# Side-chain replacements in a minibinder against a viral capsid protein

The target is the capsid protein of Faba bean necrotic yellows virus.

Target sequence: MASKWNWSGTKGRRTPRRPYGRPYKSSVPTTRVVVHQSAVLKKDEVVGTEIKPEGDVARYKMKKVMLTCTLRMAPGELVNYLIVKCNSPISSWSAAFTSPALLVKESCQDMITIIAKGKVESNGVAGTDCTKSFNRFIKLGAGITQTQHLYVVLYTSVALKAVLEHRVYVEV

Starting binder: HDYEVHDSPEANEAMNLLPQIPVEEQSPEIRRVINRIMSLDPDAPDEEYDALFSELIRVIRAEQ

Predicted complex (target, then binder):
């Protein structure tokens, strides 16, 4: 009669013999925060924004991130993006990253780790809505702490509006 | 480095669908599945993540 809890199915309707919790791995306390950020980007600008837990959490390890960036693009536009971990805060995006390719400049290579990169191109027809997005779910291993910085960095070939939404798994 | 973009087919499809719904308009059912994904142990098997991403896809599409 042993029903086991099936976490792997979208139809996890195999009822465990009871909802007594088979203890799944105990998670440390976490804070999930949805942050809705928007930015108006200038043509040929390199700009970043930081991903961190919302609120006043003084000590943490971010171990997972769910990230969605929505871009209102016209046809023929290009956005390059990076997701990076930095050991120190970035005070000037153009001092750290090249335009348009978002290569890490030599003076910053020892403090910046590239986690993900990509580009978004609009291929729509002029006069149509060309909303595009990029999306990532990222496991951060041992975690990014309050003394480190997780950034999303964008280059855009035209002025546009970006909306960034993220959720983080935080271990305290 | 041990950073890992989780880019299974299930995760990619779910993450492509999700931005079509502003966070403030996400249904309670969508939020519940997202919370399950975000509450899952970071070390849980990929199969558990992908089952939840598949459920997210199903819930989003059922509401469209």
């Amino acid at each position: 009669m042993a029903s086991k809890w099936n976490w792997s199915g979208t139809k996890g309707r195999r009822t465990p013999r009871r909802p007594y919790g088979r203890p799944y791995k105990s998670s440390v306390p976490t804070t999930r925060v949805v942050v809705h950020q928007s930015a108006v980007l200038k043509k040929d600008e390199v700009v970043g924004t930081e991903i961190k837990p919302e609120g006043d959490v003084a000590r943490y390890k971010m171990k997972k991130v769910m990230l969605t960036c929505t871009l209102r693009m016209a046809p023929g536009e290009l956005v390059n993006y990076l997701i990076v971990k930095c050991n120190s805060p970035i005070s000037s995006w153009s001092a750290a990253f090249t335009s348009p390719a978002l290569l890490v400049k030599e003076s910053c290579q020892d403090m910046i780790t590239i986690i993900a990169k990509g580009k978004v191109e609009s291929n729509g027809v002029a006069g149509t809505d060309c909303t595009k997005s990029f999306n990532r779910f990222i496991k951060l291993g041992a975690g990014i702490t309050q003394t480190q910085h997780l950034y999303v960095v964008l280059y855009t070939s035209v002025a546009l509006k970006a909306v960034l939404e993220h959720r983080v798994y935080v271990e305290v | 480095h041990d950073y890992e973009v989780h880019d299974s087919p299930e995760a990619n499809e779910a993450m492509n669908l999700l931005p079509q719904i502003p966070v403030e308009e996400q249904s309670p059912e969508i939020r519940r599945v997202i919370n399950r994904i975000m509450s899952l142990d970071p070390d849980a098997p990929d199969e558990e993540y992908d089952a939840l991403f598949s459920e997210l896809i199903r819930v989003i599409r059922a509401e469209q």

All structures and outcomes here are computed, and none is measured by experiment.

## Round 1

The binder gets glutamate in place of Asn35, tryptophan in place of Glu47 and valine in place of Glu48. Only Asn35 has a steady contact, hydrogen bonding to target Arg32.

Predicted binding is about the same, so the starting design remains the parent. Glu35 makes a salt bridge with Arg32, perhaps an even trade, and Val48 touches target Trp5.

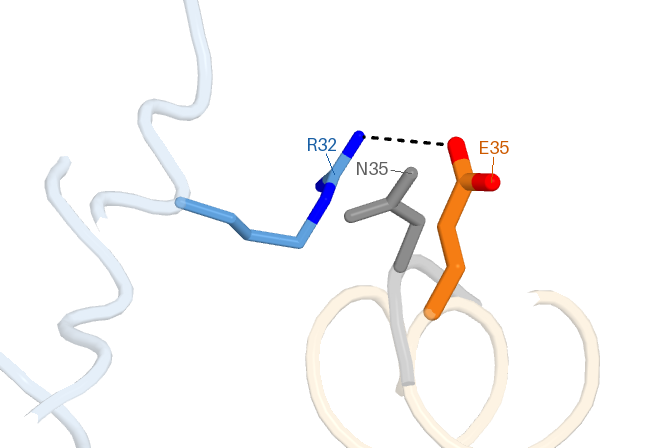
Glutamate in place of Asn35 beside target Arg32, with the old side chain gray, the new one orange and the target blue. Dashes in these pictures mark polar contacts in a single prediction; the description keeps to bonds found in a majority of the models.

## Round 2

Tryptophan goes in place of His6, tyrosine in place of Ser39 and phenylalanine in place of Ser54. His6 lies against target Phe137 and pairs with its backbone, Ser39 grazes the target, and Ser54 has no steady contact.

The variant is superior by the score and becomes the parent. Trp6 keeps the pairing and also reaches target Lys139, while the other two remain largely unengaged. The larger ring at position 6 may help, but no replacement is isolated.

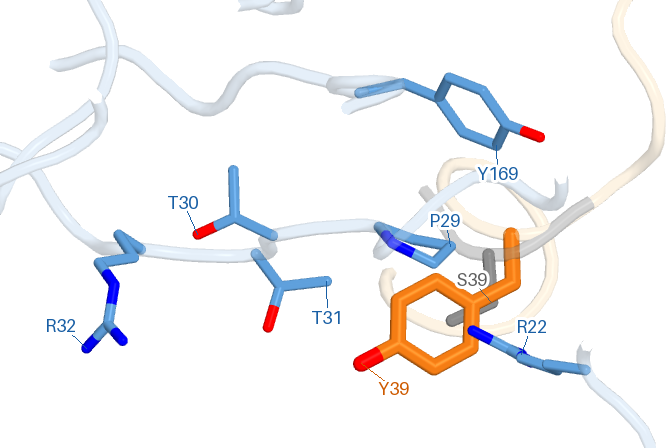
Tyrosine in place of Ser39, near target Thr30, Arg32 and Tyr169.

## Round 3

Next come serine in place of Leu40, tyrosine in place of Pro42 and tyrosine in place of Phe53. The Leu40 backbone bonds to target Lys64, Pro42 rests against target Lys63, Lys64 and Tyr169, and Phe53 meets target Phe137.

Together they are predicted to weaken binding greatly. Ser40 and Tyr53 preserve the old contacts, but Tyr42 leaves Tyr169 and the binder shifts, possibly because the bulky ring fits this loop poorly.

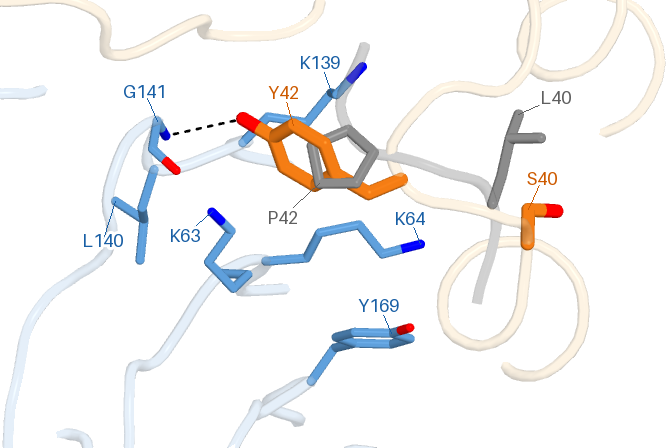
Tyrosine in place of Pro42 and serine in place of Leu40, with target Lys63, Lys64 and Tyr169.

## Round 4

This round puts tyrosine in place of Pro19, which contacts target Thr68, Ser133 and Asn135 from helix 1, and glutamate in place of Pro42, beside the target lysines.

By the score, the pair is inferior. Tyr19 loses Thr68, and Glu42 forms a salt bridge with target Lys63 but gives up Lys64 and Tyr169. Repulsion from nearby target Glu171 may add to the cost.

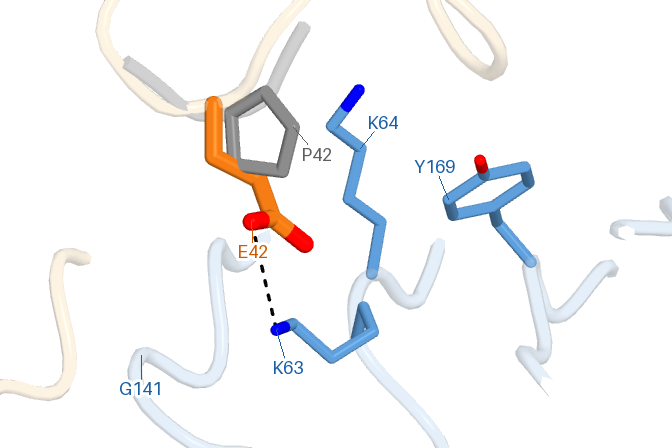
Glutamate in place of Pro42 near target Lys63, Lys64 and Tyr169, with the old binder overlaid on the new pose.

## Round 5

The N-terminal loop takes alanine in place of Tyr3 and phenylalanine in place of Trp6. Tyr3 touches target Lys85, Thr113, Ile115 and Leu140, and Trp6 touches target Phe137 and Lys139.

This is predicted to strengthen binding, and both replacements carry forward. Ala3 retains the hydrophobic partners Ile115 and Leu140, and Phe6 keeps tryptophan's contacts. Smaller side chains seem sufficient, though the contacts do not explain the gain.

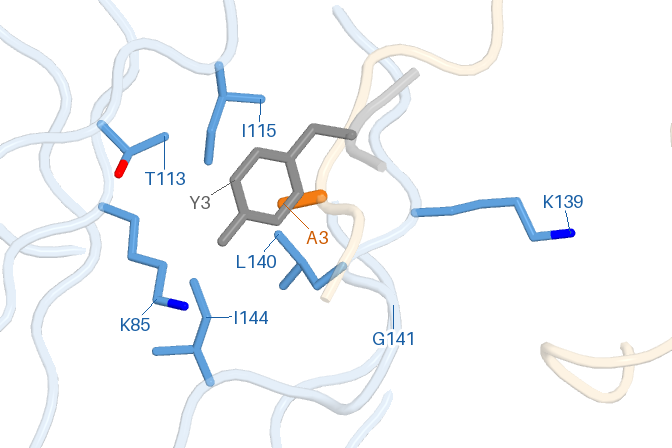
Alanine in place of Tyr3, with target Lys85, Thr113, Ile115 and Leu140.

## Round 6

Here tryptophan stands in place of Glu4, whose backbone pairs with target Lys139, and glutamine in place of Val5, which leans on target Arg136.

The result is inferior by the score. Trp4 takes over target Ile115 and Leu140 from binder Ala3, Gln5 now pairs with Lys139, and binder Phe6 loses its backbone bond. The loop appears to slip by one residue.

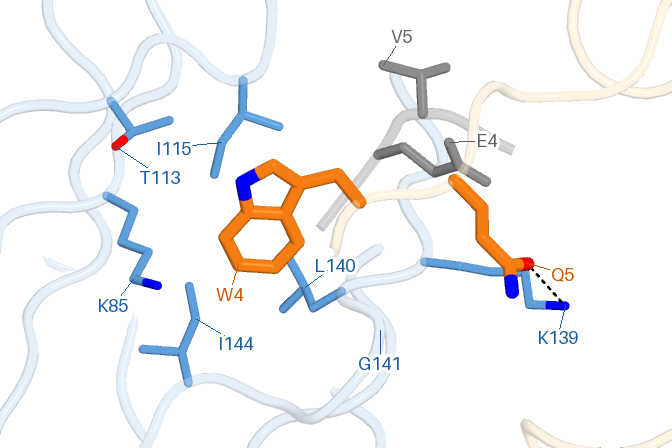
Tryptophan in place of Glu4 and glutamine in place of Val5, with target Ile115, Lys139 and Leu140.

## Round 7

Glutamate goes in place of Val5, next to target Arg136, and leucine in place of Ile37, which contacts target Lys64 and Phe137 from helix 2.

Binding is predicted to weaken. Glu5 gains a salt bridge with Arg136 but takes over binder Glu4's backbone pairing as the pose shifts, and Leu37 loses Phe137. The charge pair apparently cannot offset these disruptions.

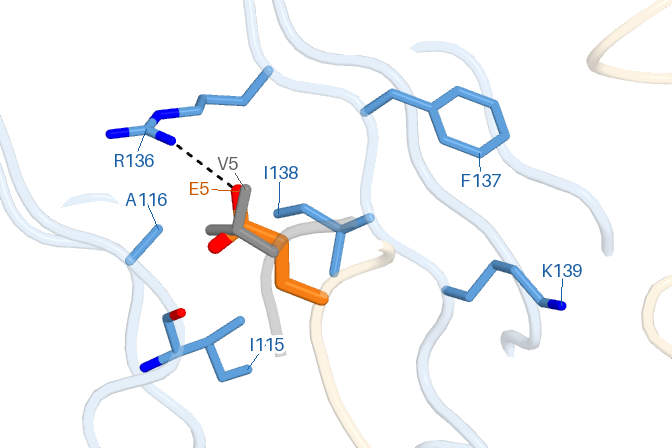
Glutamate in place of Val5, with target Arg136 and Lys139.

## Round 8

The only replacement is leucine in place of Val5, the neighbor of target Arg136.

It is inferior by the score. Leu5 keeps Arg136 and adds target Ala116, so lost contacts are no explanation. Valine's preference for an extended backbone may matter.

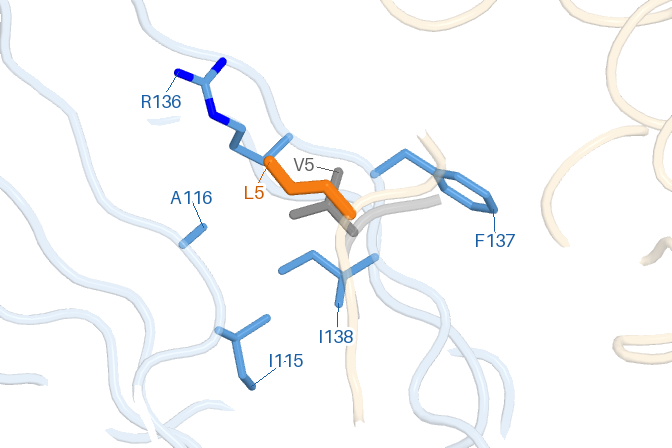
Leucine in place of Val5, with target Ala116 and Arg136.

## Round 9

Helix 3 gets alanine in place of Glu48, which only brushes target Arg22.

The score is essentially unchanged, and the parent stays. Ala48 has no steady partner, as expected for a peripheral position.

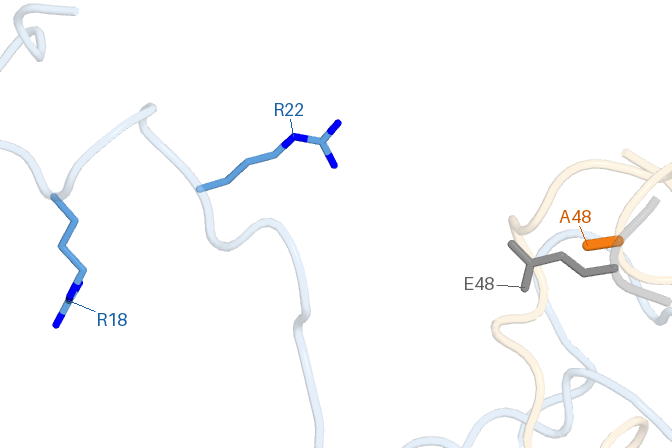
Alanine in place of Glu48, with target Arg18 and Arg22.

## Round 10

Asparagine goes in place of Pro19, which in this parent makes only faint contact with target Ser133.

This replacement is predicted to strengthen binding greatly and gives the new parent. Asn19 pairs with the Ser133 backbone, touches target Phe134 and hydrogen bonds to target Asn135. Binder Ile21, Pro22 and Val23 gain contacts too. Proline lacks a backbone NH, so restoring one and adding a side-chain amide plausibly suits this target strand.

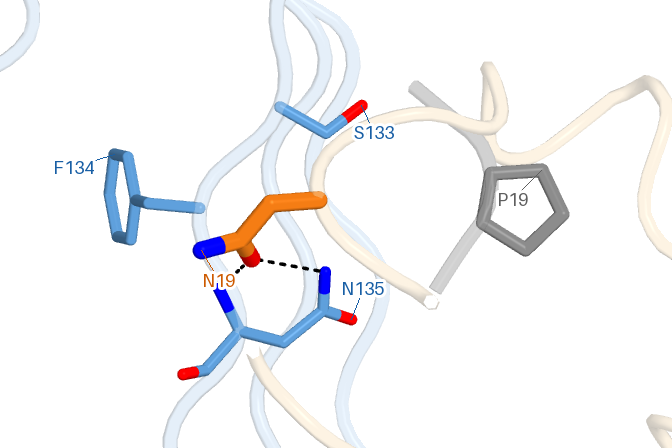
Asparagine in place of Pro19 along target Ser133, Phe134 and Asn135, with the old binder overlaid on the new pose.

## Round 11

The variant has serine in place of Tyr39, which touches target Val28, and glutamine in place of Ala44, which skims target Lys139.

It is about level by the score and is not kept. Ser39 hydrogen bonds to target Arg32, while Gln44 stays marginal. Backbone bonds lost at binder Met38 and Pro42 may cancel any gain.

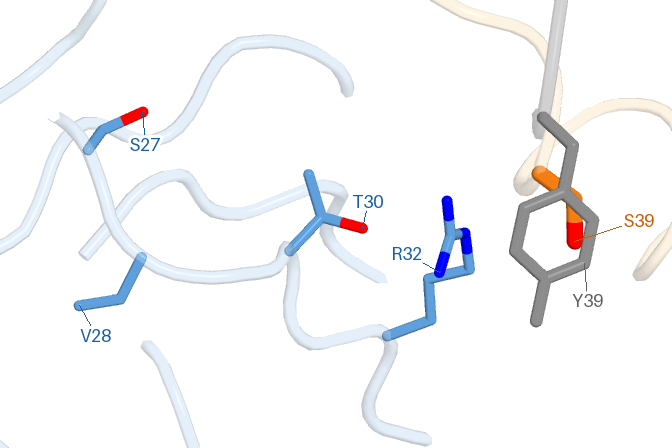
Serine in place of Tyr39, with target Val28 and Arg32.

## Round 12

Isoleucine goes in place of Val5, tyrosine in place of Val23 and aspartate in place of Pro42. On the target, Val5 meets Arg136; Val23 meets Thr68, Val163 and Glu165; and Pro42 meets Lys63, Lys64 and Tyr169.

The combination is far inferior by the score. Ile5 keeps Arg136, but Tyr23 moves toward target Val33 and Val35, Asp42 loses proline's packing, and binder Asn19 comes unpaired. Bulk at position 23 could contribute to the shifted pose.

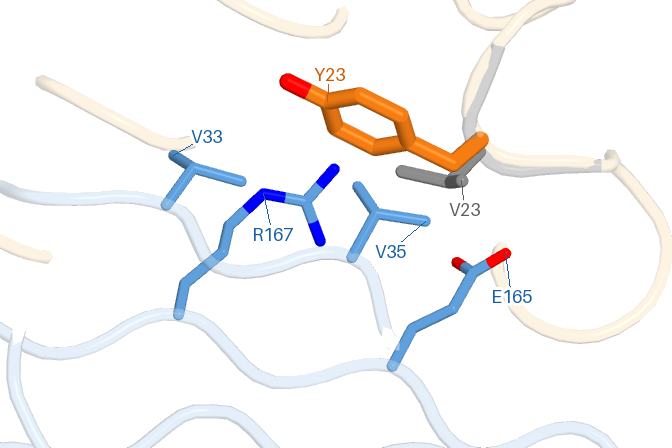
Tyrosine in place of Val23 near target Val33, Val35, Glu165 and Arg167, with the old binder overlaid on the new pose.

## Round 13

This round combines glutamate in place of Met15, serine in place of Asn19 and glutamine in place of Pro42. Met15 covers target Met66, Asn135 and Arg136, Asn19 bonds to target Ser133 and Asn135, and Pro42 sits as before.

A large weakening of binding is predicted. Glu15 forms a salt bridge with Arg136 but leaves Met66, Ser19 keeps only the backbone pairing, and Gln42 loses target Lys63 and Tyr169. Any of these losses could matter.

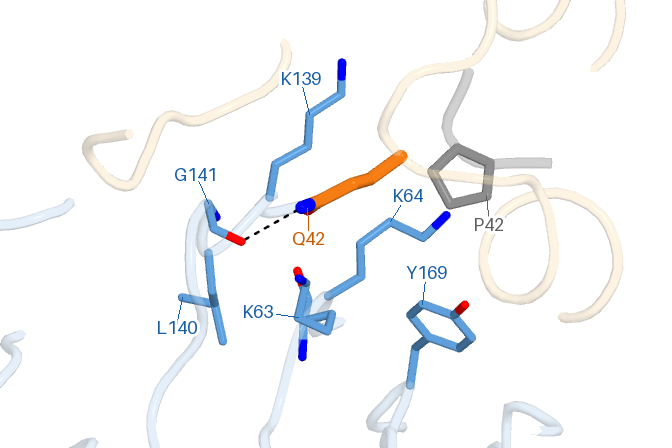
Glutamine in place of Pro42, with target Lys63, Lys64, Gly141 and Tyr169.

## Round 14

Helix 2 takes isoleucine in place of Tyr39, which lies against target Val28.

Predicted binding hardly moves, so tyrosine stays. Ile39 touches target Pro29 instead, suggesting a tolerant position.

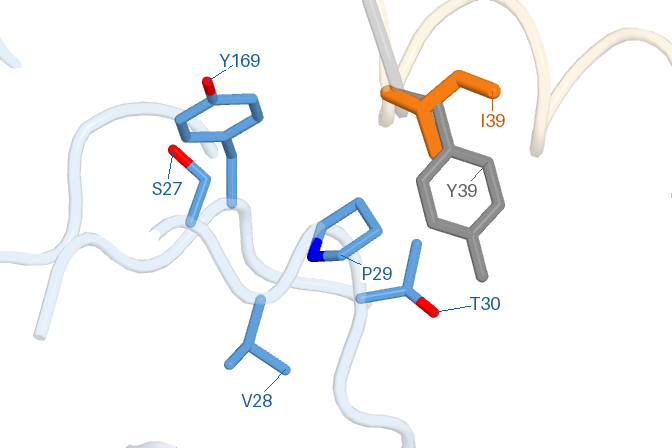
Isoleucine in place of Tyr39, with target Val28 and Pro29.

## Round 15

Tyrosine goes in place of Glu4, the backbone partner of target Lys139, and aspartate in place of Pro42, against target Lys63, Lys64 and Tyr169.

By the score, this variant is inferior. Tyr4 keeps the pairing and reaches target Arg14, and Asp42 forms a salt bridge with Lys63. Losing proline's other packing and binder Asn19's backbone pairing may outweigh those additions.

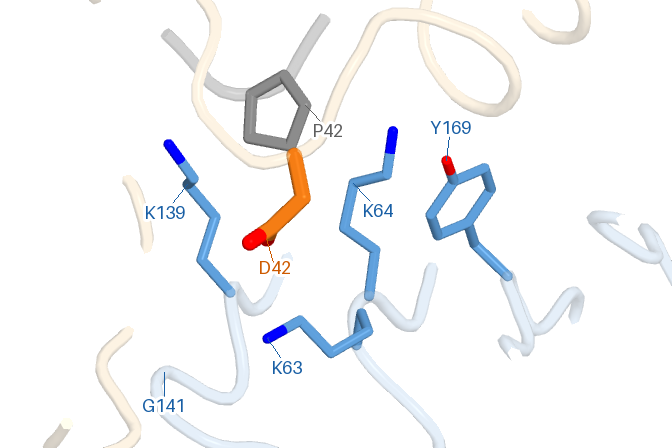
Aspartate in place of Pro42, with target Lys63, Lys64 and Tyr169.

## Round 16

The binder gets arginine in place of Asn19, which bonds to target Ser133 and Asn135, and serine in place of Pro42, beside the target lysines and Tyr169.

The score is about the same, and the parent stands. In a shifted pose, Arg19 hydrogen bonds to target Thr70 and Ser133, while Ser42 retains only a backbone bond to target Lys139. The new contacts may compensate for those lost.

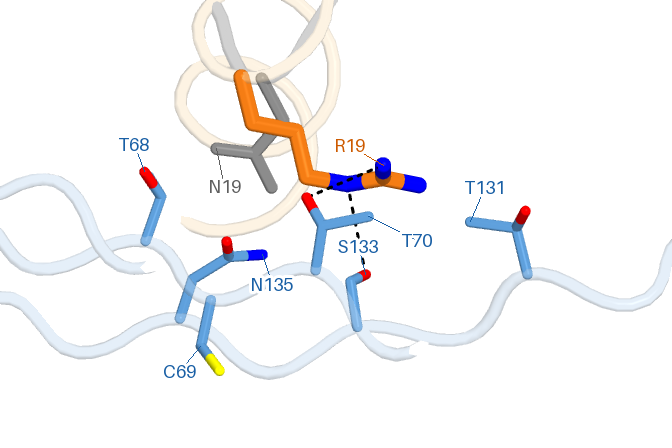
Arginine in place of Asn19 near target Thr68, Thr70 and Ser133, with the old binder overlaid on the new pose.

## What the predictions favor

The best design comes from round 10 and is far superior to the start by the score. It carries Ala3, Phe6, Asn19, Tyr39 and Phe54.

Final sequence: HDAEVFDSPEANEAMNLLNQIPVEEQSPEIRRVINRIMYLDPDAPDEEYDALFFELIRVIRAEQ

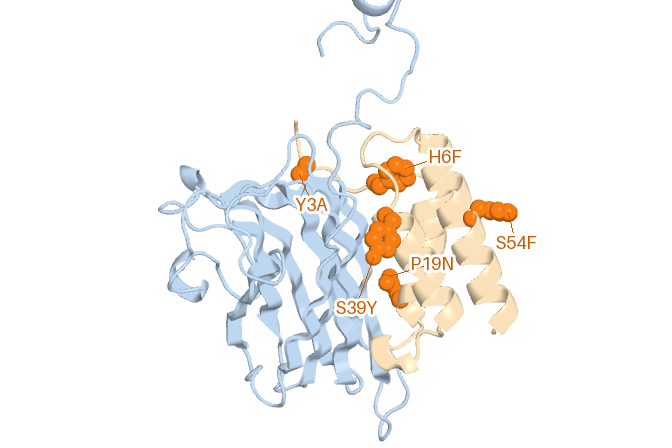
The final complex, with the target pale blue, the binder pale orange and side chains that differ from the start as orange spheres.

The predictions favor backbone pairing along the target strand from Ser133 to Lys139. Asparagine at binder position 19 gives the clearest gain, though arginine is tolerated alongside Ser42. The binder's N-terminal loop does best with a small residue at 3, valine at 5 and an aromatic ring at 6.

Nonpolar packing supports this pairing. Binder Met15 and Met38 cover target Met66, while binder Ile37, Met38, Tyr49 and Phe53 surround target Phe137, although none is tested alone. Compact Val23 and Pro42 look worth keeping, with the caveat that they only change in combinations. Binder positions 39 and 48 are permissive.

The predictions argue against replacements that push the N-terminal loop out of register, and against trading existing packing for a salt bridge to the target's lysines or arginines.